# Reading a minibinder's interface, swap by swap

The target is a bacterial polymer-forming cytoskeletal protein.

Target sequence: MKKTKDEINAFLGKDTEFEGKFSFTGAVRVDGKISGEIFSNGTLIVGESAAIKAQIHVADIIISGEVHGDILAEKKIEITVPGKLFGNIKTPKLVLEEGVIFEGNCKMKNLKQETEKDTALSPKKTEGLSVLK

Starting minibinder: PPKPSRPNPKEIRRGNLVIYLYPDLSVEVFYPNGEMMLKMEYKKPPRPGLPHDVRFSAEGYLIITMEELERQ

Here is the predicted structure of the unmutated complex.
């Protein structure tokens, strides 16, 4: 019983090494090494073996591998085990599975009501959020 | 059908897709109606002799390998 609601248009396999500008529509899964810029109106799926060092602008991103860089996700960022994210993020919705690693600043678009629930792992030295931004 | 955006493409047709593959391994993939499916533009061309394994796949899918590049 597979749900294929999000059809994947391409896989970038484990042996992929790419440095440059990557643009796509629909959903793409990456298991390889990508650096540079990633731009899409769709969904980026980062597999467990993936290593990404990029500026990322997508609608949705699901992280199970290692990501370094800044992410703007128009709809959602989700990090699932064993995912690791290092960098700053901006998104209206952030979902973290228990046991993932996120290190960086998070800016929630138009929302600030749920910042006290999941601050156990977040460093509270994000003084930039108390400055008008 | 869209025209290639850069000189010297190798045109590959696979299923309904039109694929432009360039000497630096950059690639553009278009649907039959001309819409872009994906575009990979290398900032630095890969050096000759280094292995390159760029594969694209999707449900109902297309995979392009270095063997595809060297075939013709």
């Amino acid at each position: 019983m597979k749900k294929t609601k999000d059809e994947i248009n391409a896989f970038l396999g484990k042996d992929t090494e790419f440095e440059g500008k990557f643009s796509f529509t629909g959903a793409v899964r990456v298991d390889g090494k990508i650096s540079g810029e990633i731009f899409s109106n769709g969904t980026l799926i980062v597999g467990e073996s993936a290593a990404i060092k990029a500026q990322i602008h997508v609608a949705d991103i699901i992280i199970s591998g290692e990501v370094h860089g800044d992410i703007l996700a128009e709809k959602k960022i989700e990090i699932t085990v064993p995912g690791k994210l290092f960098g700053n993020i901006k998104t209206p919705k952030l979902v973290l599975e228990e046991g993932v690693i996120f290190e960086g600043n998070c800016k929630m678009k138009n929302l600030k009501q749920e910042t006290e629930k999941d601050t156990a792992l977040s460093p509270k030295k994000t003084e930039g959020l108390s400055v008008l931004k | 059908p869209p025209k290639p955006s850069r000189p010297n493409p190798k045109e590959i047709r696979r299923g309904n897709l039109v694929i432009y593959l360039y000497p630096d391994l950059s690639v553009e993939v278009f649907y039959p109606n001309g819409e872009m499916m994906l575009k990979m533009e290398y900032k630095k061309p890969p050096r000759p002799g280094l292995p390159h394994d760029v594969r694209f796949s999707a449900e109902g899918y297309l995979i392009i390998t270095m063997e595809e590049l060297e075939r013709q």

Every structure and outcome here comes from computer predictions assessed at the binding interface, not from measurement.

## 1. Tyr42His and Glu59Asp

Do Tyr42His and Glu59Asp give the binder better predicted affinity than the starting design? No, far poorer, and its placement becomes uncertain. Binder Tyr42, on strand 4, lies against target Phe18, while loop residue Glu59 only grazes target Thr4. The smaller, more polar histidine may suit Phe18 less well, but the swaps cannot be separated. The starting design remains the current lead.

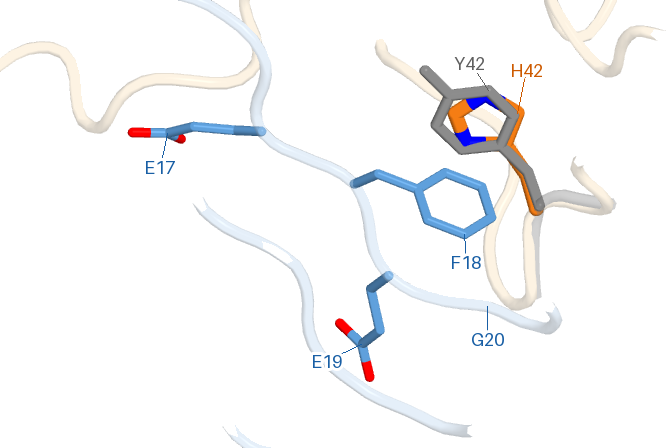
Tyr42His near target Phe18 and Glu19, with the old side chain gray, the new one orange and target residues blue. In every panel, a dashed line is a polar contact in that particular model; a bond that most other predictions lack is treated as absent in the text.

## 2. Met40Phe

Does Met40Phe favour binding or disfavour it? The prediction strongly disfavours it, leaving no dependable pose. Binder Met40, on strand 4, nestles against target Leu12, Phe18 and Phe22. Both side chains are hydrophobic, but flexible methionine may follow this surface more easily than a rigid ring.

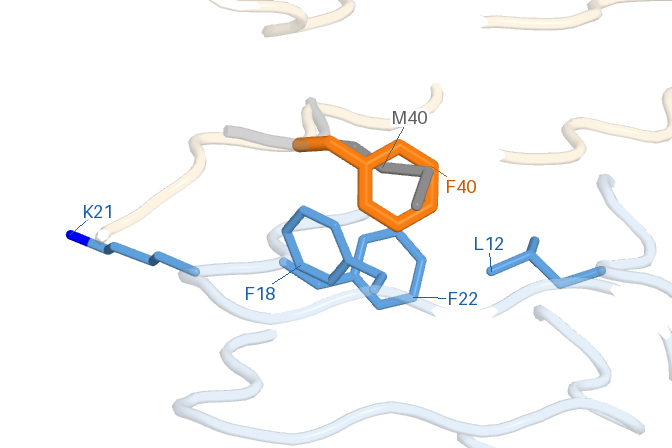
Met40Phe beside target Leu12, Phe18 and Phe22.

## 3. His52Leu

How does His52Leu affect the computed favourability of binding? It is essentially unchanged. Neither side chain at this strand 5 position keeps a steady hold on the target. A salt bridge appears between binder Lys44 and target Glu19 without a clear benefit, and the swap is not kept.

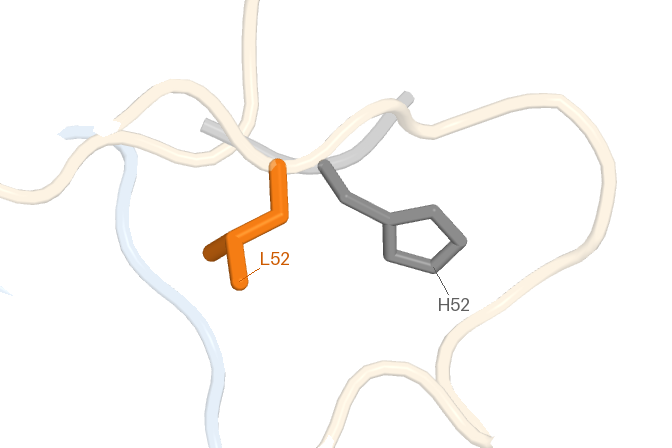
His52Leu, with the old binder laid onto the new pose and no target residue close enough to draw.

## 4. Glu41Asp

Does Glu41Asp improve on the current lead's predicted affinity? No, it is far poorer, with no reliable binding arrangement. Binder Glu41 hydrogen-bonds to target Lys21, backbone to backbone. Aspartate keeps the charge but is generally less comfortable in a strand, so it may unsettle that pairing.

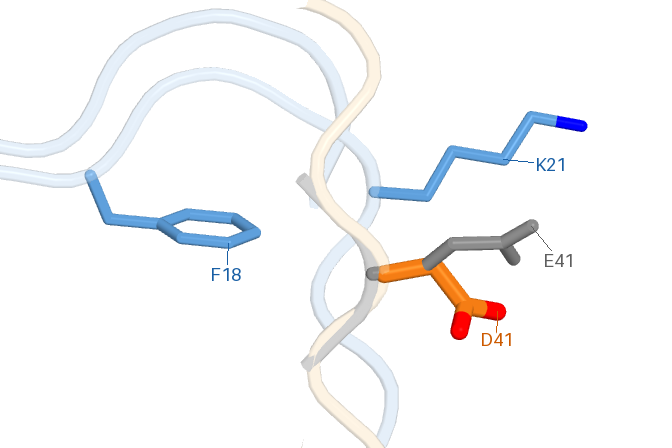
Glu41Asp near target Phe18 and Lys21.

## 5. Leu38Ala and Glu41Trp

Do Leu38Ala and Glu41Trp help or hinder modelled binding? They hinder it badly, and the pose becomes doubtful. Binder Leu38, on strand 4, rests on target Phe22 and Phe24, which alanine would struggle to cover. Tryptophan adds bulk where the binder pairs with target Lys21. Either could be responsible.

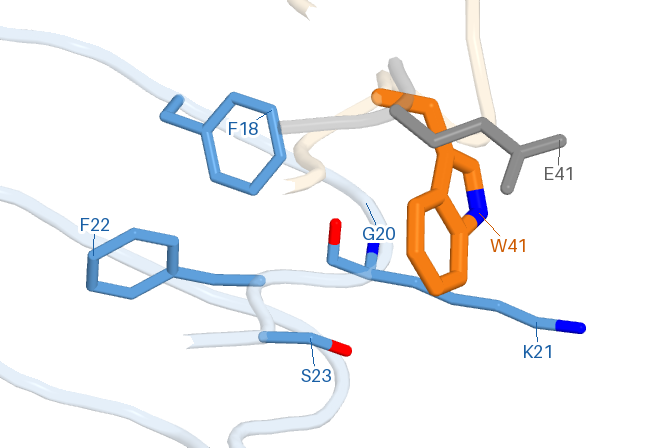
Glu41Trp, laid onto the earlier pose, near target Gly20, Lys21 and Phe22.

## 6. Leu38Phe

What does Leu38Phe do to the predicted favourability of binding? It falls steeply, and the binder has no clear placement. An aromatic ring might seem a natural partner for target Phe22 and Phe24, yet leucine fares much better. Shape probably matters here as well as hydrophobicity.

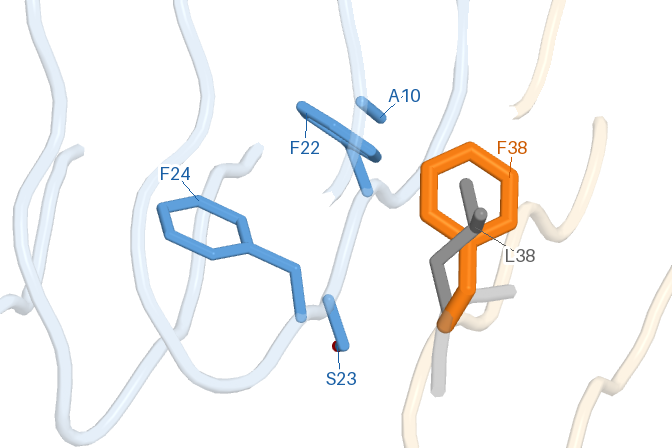
Leu38Phe beside target Phe22 and Phe24.

## 7. Met40Phe and Ala58Arg

Is predicted affinity better with Met40Phe and Ala58Arg than in the current lead? No, it is far poorer, without a trustworthy pose. Binder Ala58 sits in a loop and has no lasting target contact. Met40Phe was already costly alone, so we learn only that arginine does not rescue it.

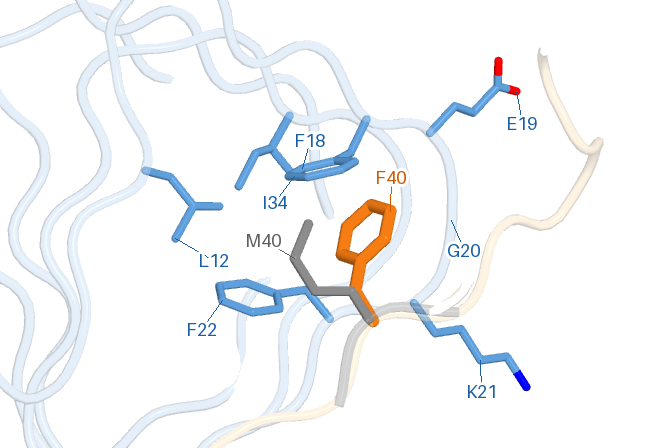
Met40Phe near target Leu12, Phe18, Phe22 and Ile34.

## 8. Lys39Arg, Glu41Asn and Lys43Met

Do Lys39Arg, Glu41Asn and Lys43Met favour modelled binding? They strongly disfavour it, leaving the complex unresolved. In the current lead, these binder positions pair their backbones with target Ser23, Lys21 and Glu19, respectively. Asparagine, like aspartate, is a poor strand former, though this variant cannot single it out.

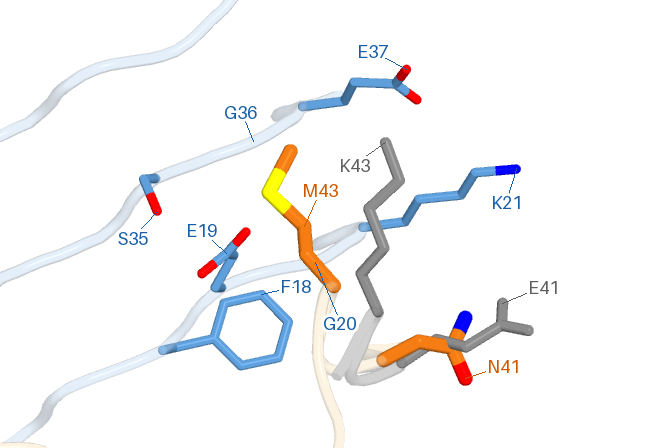
Lys43Met and Glu41Asn, laid onto the earlier pose, near target Glu19, Lys21 and Glu37.

## 9. Glu41Arg, Tyr42Met and Asp53Glu

How does computed binding respond to Glu41Arg, Tyr42Met and Asp53Glu? It becomes much less favourable, and its geometry is uncertain. The binder gains a positive charge opposite target Lys21 and loses the ring that met target Phe18. Both are plausible costs, whereas binder Asp53, on strand 5, had no steady contact to lose.

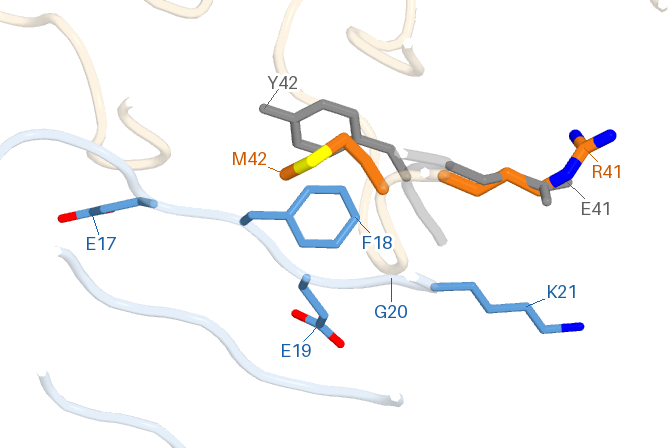
Glu41Arg and Tyr42Met, laid onto the earlier pose, near target Phe18 and Lys21.

## 10. Leu38Arg

Does Leu38Arg raise predicted affinity above the current lead's? No, it lowers it sharply, and no convincing pose emerges. Target Phe22 and Phe24 offer an oily surface, probably a poor home for arginine's charge.

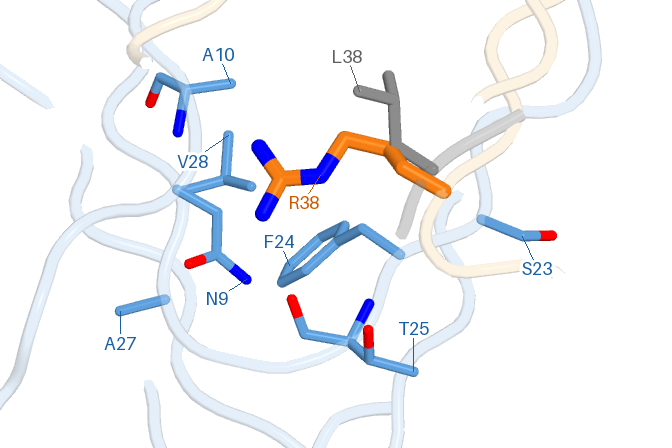
Leu38Arg, laid onto the earlier pose, near target Ala10, Phe24 and Val28.

## 11. Tyr42Leu, Val54Leu and Phe56Trp

Do Tyr42Leu, Val54Leu and Phe56Trp work for or against modelled binding? Heavily against, with the binder's position left in doubt. Leucine replaces the ring facing target Phe18. The other swaps enlarge strand 5 residues that lack stable target contacts and might disturb the binder's own packing. Their shares of the loss are unknown.

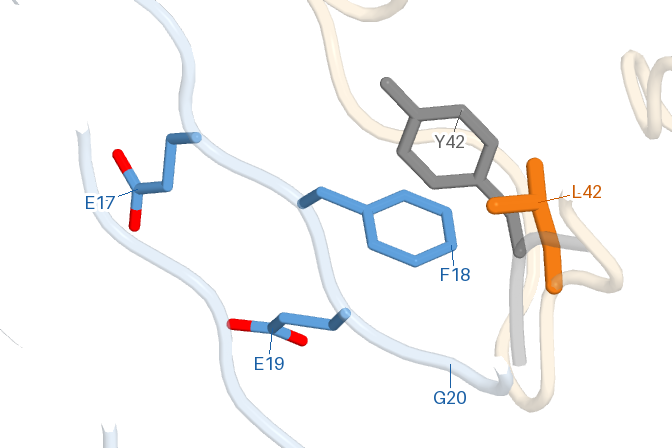
Tyr42Leu near target Glu17, Phe18 and Glu19.

## 12. Tyr31Leu and Lys39Ala

How is the predicted favourability of binding affected by Tyr31Leu and Lys39Ala? It goes down, and the pose is unreliable. Binder loop residue Tyr31 hydrogen-bonds to target Asn9, which leucine's side chain cannot do. Alanine could preserve the backbone pairing with target Ser23, but may support the strand less well. Neither effect is isolated.

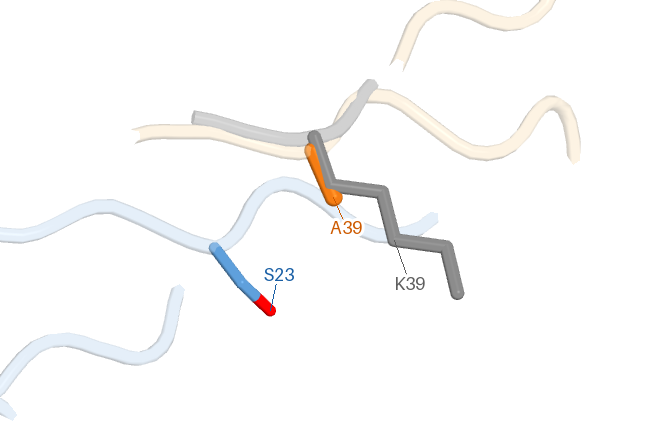
Lys39Ala beside target Ser23.

## 13. Ala58Leu

Does Ala58Leu give better predicted affinity than the current lead has? No, far poorer, with no settled docking arrangement. Binder Ala58 has no persistent contact with the target, so the contacts do not explain this loss.

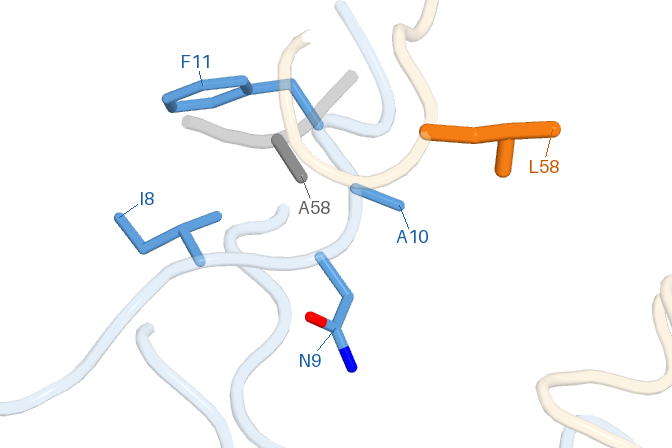
Ala58Leu, laid onto the earlier pose, near target Ile8, Asn9, Ala10 and Phe11.

## 14. Met40Phe, Tyr42Phe and Ser57Glu

Do Met40Phe, Tyr42Phe and Ser57Glu favour binding in the model? They disfavour it, and the placement is ambiguous. Phe42 keeps a ring for target Phe18 but drops the hydroxyl, while Glu57 adds charge at a strand 5 site without steady target contact. With the costly Met40Phe present, neither can be judged separately.

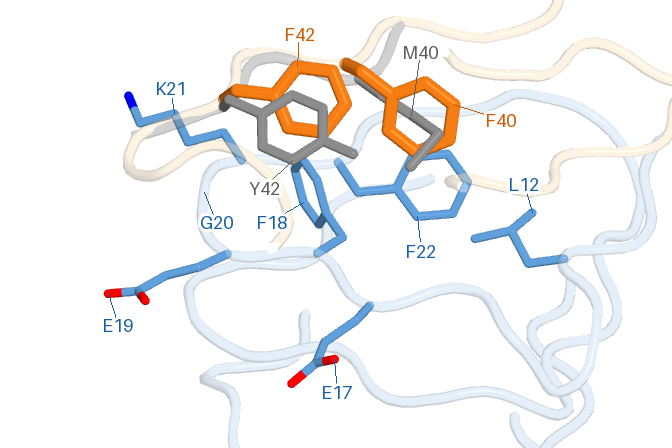
Met40Phe and Tyr42Phe near target Leu12, Phe18 and Phe22.

## 15. Lys43Tyr and Asp53Tyr

What happens to the computed favourability of binding with Lys43Tyr and Asp53Tyr? It goes up. In the loop after strand 4, binder Tyr43 keeps the backbone bond to target Glu19 and now also lies against target Glu19, Gly20 and Gly36. Glycines leave room for a flat ring to approach the backbone. Binder Tyr53 makes no steady contact, so Tyr43 is the likelier contributor, though untested alone. Both swaps enter the current lead.

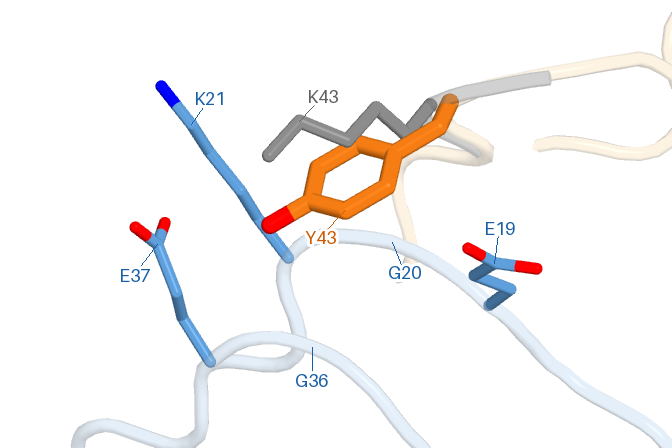
Lys43Tyr beside target Glu19, Gly20 and Gly36.

## 16. Tyr42Lys

Does Tyr42Lys better the current lead's predicted affinity? No, it is far poorer. Lysine still touches target Phe18, but binder Ile64 loses its packing on target Leu12, and binder Met66 loses target Thr16. Tyrosine's broad ring may help seat the binder in a way that a slender, charged chain cannot.

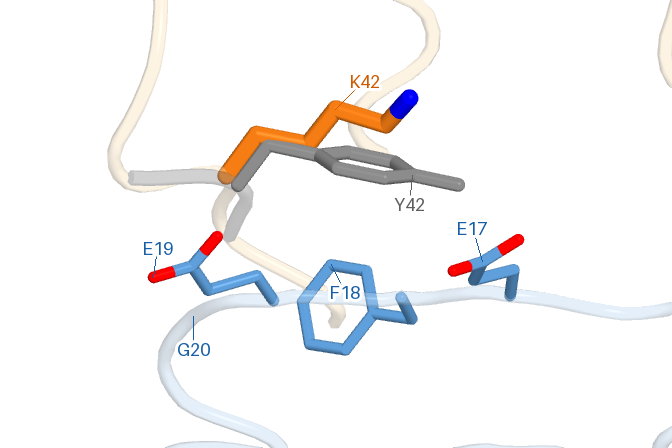
Tyr42Lys near target Glu17, Phe18 and Glu19.

## 17. Tyr31Phe, Pro48Glu and His52Leu

Do Tyr31Phe, Pro48Glu and His52Leu favour or disfavour predicted binding? They favour it, and the pose shifts. Binder Phe31 gives up the hydrogen bond to target Asn9 and only brushes Asn9 and Thr25. Loop position 48 still has no steady contact. Binder Leu52 settles against target Thr16, which histidine had come to graze.

Binder Tyr53 now pairs its backbone with target Gly13, hydrogen-bonds through its backbone to Thr16 and rests on Asp15. Meanwhile, binder Met37 loses a backbone hydrogen bond to target Thr25, and binder Leu38 and Tyr61 leave target Phe22 and Ile8, respectively. His52Leu was neutral in the starting design, so the gain may depend on the combination. All three swaps join the current lead.

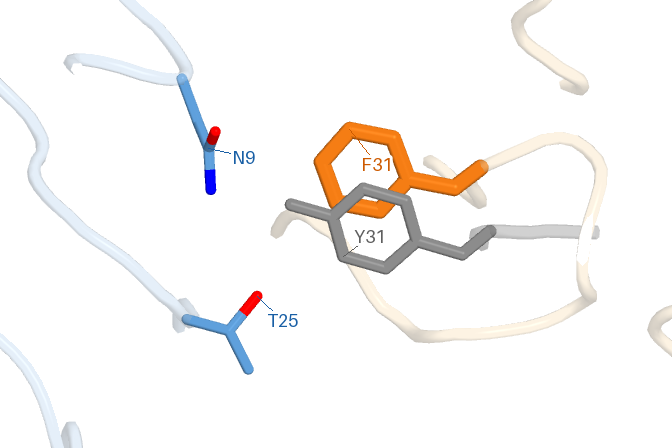
Tyr31Phe near target Asn9 and Thr25.

## 18. Met40Phe, Tyr43Pro and Tyr53Arg

How do Met40Phe, Tyr43Pro and Tyr53Arg change the modelled favourability of binding? It goes down. Binder Phe40 retains target Leu12, Phe18 and Phe22, so a ring can fit there. Proline lacks a backbone NH, and binder Pro43 touches only target Phe18, giving up the pairing with Glu19, the nearby packing and a hydrogen bond tyrosine had made to target Glu37. Binder Arg53 keeps none of tyrosine's contacts.

As the pose shifts, binder Val54 and Arg55 release target Leu12 and Phe11, while binder Leu62 and Ile64 gain backbone bonds. The losses apparently outweigh the gains, but no single swap can be blamed.

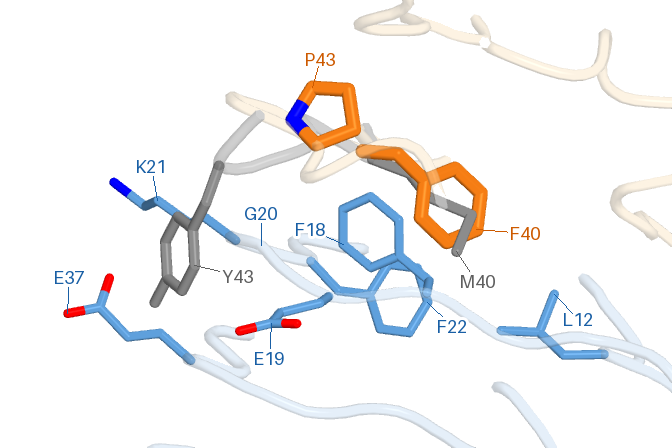
Met40Phe and Tyr43Pro near target Leu12, Phe18, Glu19 and Phe22.

## 19. Pro51Lys

Does Pro51Lys give better predicted affinity than the current lead has? Yes, better. Binder Pro51, on strand 5, skims target Asp15, Thr16 and Glu17, yet lysine makes no steady contact. The benefit seems indirect, perhaps because removing proline frees the backbone.

The pose shifts, and binder Tyr53 loses its hold on target Gly13, Asp15 and Thr16. In exchange, binder Leu38 regains target Phe22, binder Tyr42 hydrogen-bonds to the backbone of target Glu17, and binder Arg47 forms a salt bridge with that glutamate. The swap is kept.

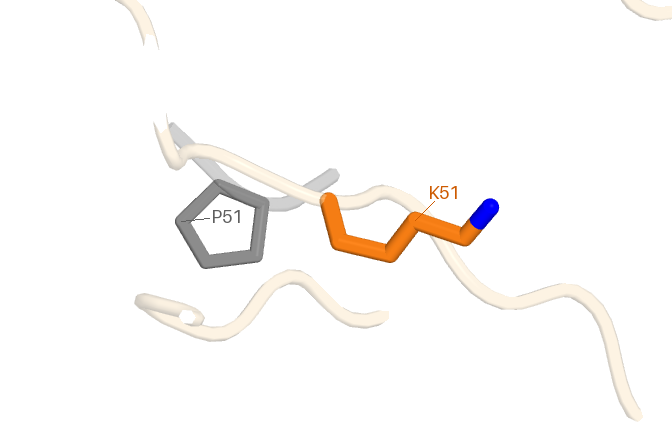
Pro51Lys, with no target residue close enough to draw.

## What this target wants from a binder

The best design carries Tyr31Phe, Lys43Tyr, Pro48Glu, Pro51Lys, His52Leu and Asp53Tyr. Its predicted binding is far better than the starting design's, and its interface is modelled with confidence.

Final sequence: PPKPSRPNPKEIRRGNLVIYLYPDLSVEVFFPNGEMMLKMEYYKPPREGLKLYVRFSAEGYLIITMEELERQ

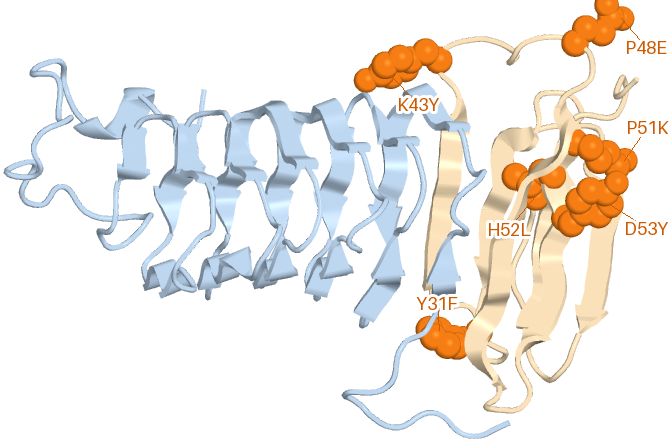
The final complex, with the target pale blue, the binder pale orange and the changed side chains as orange spheres.

The predictions favour backbone pairing along two stretches of the target. Binder Met37, Lys39, Glu41 and Tyr43 pair with target Thr25, Ser23, Lys21 and Glu19, respectively. On strand 6, binder Leu62 pairs with target Asn9 and Phe11, and binder Ile64 with target Phe11 and Gly13.

Around those bonds, they favour well-fitted hydrophobic side chains: binder Leu38 on target Phe22, Met40 on target Leu12, Phe18 and Phe22, and Tyr42 on target Phe18. Binder Tyr43 covers the patch around target Gly20 and Gly36 and hydrogen-bonds to Glu37, while binder Arg47 supplies a positive charge for target Glu17. Binder Met36, Tyr61, Leu62, Ile64 and Met66 add further packing, though they were never varied.

The predictions argue against phenylalanine or arginine at binder position 38, phenylalanine at 40, aspartate at 41, lysine at 42 and leucine at 58. Proline at 43 is suspect too, although it was tried only alongside other swaps. The favoured approach is to preserve strand 4 and explore its surroundings, judging each swap by the whole interface it produces.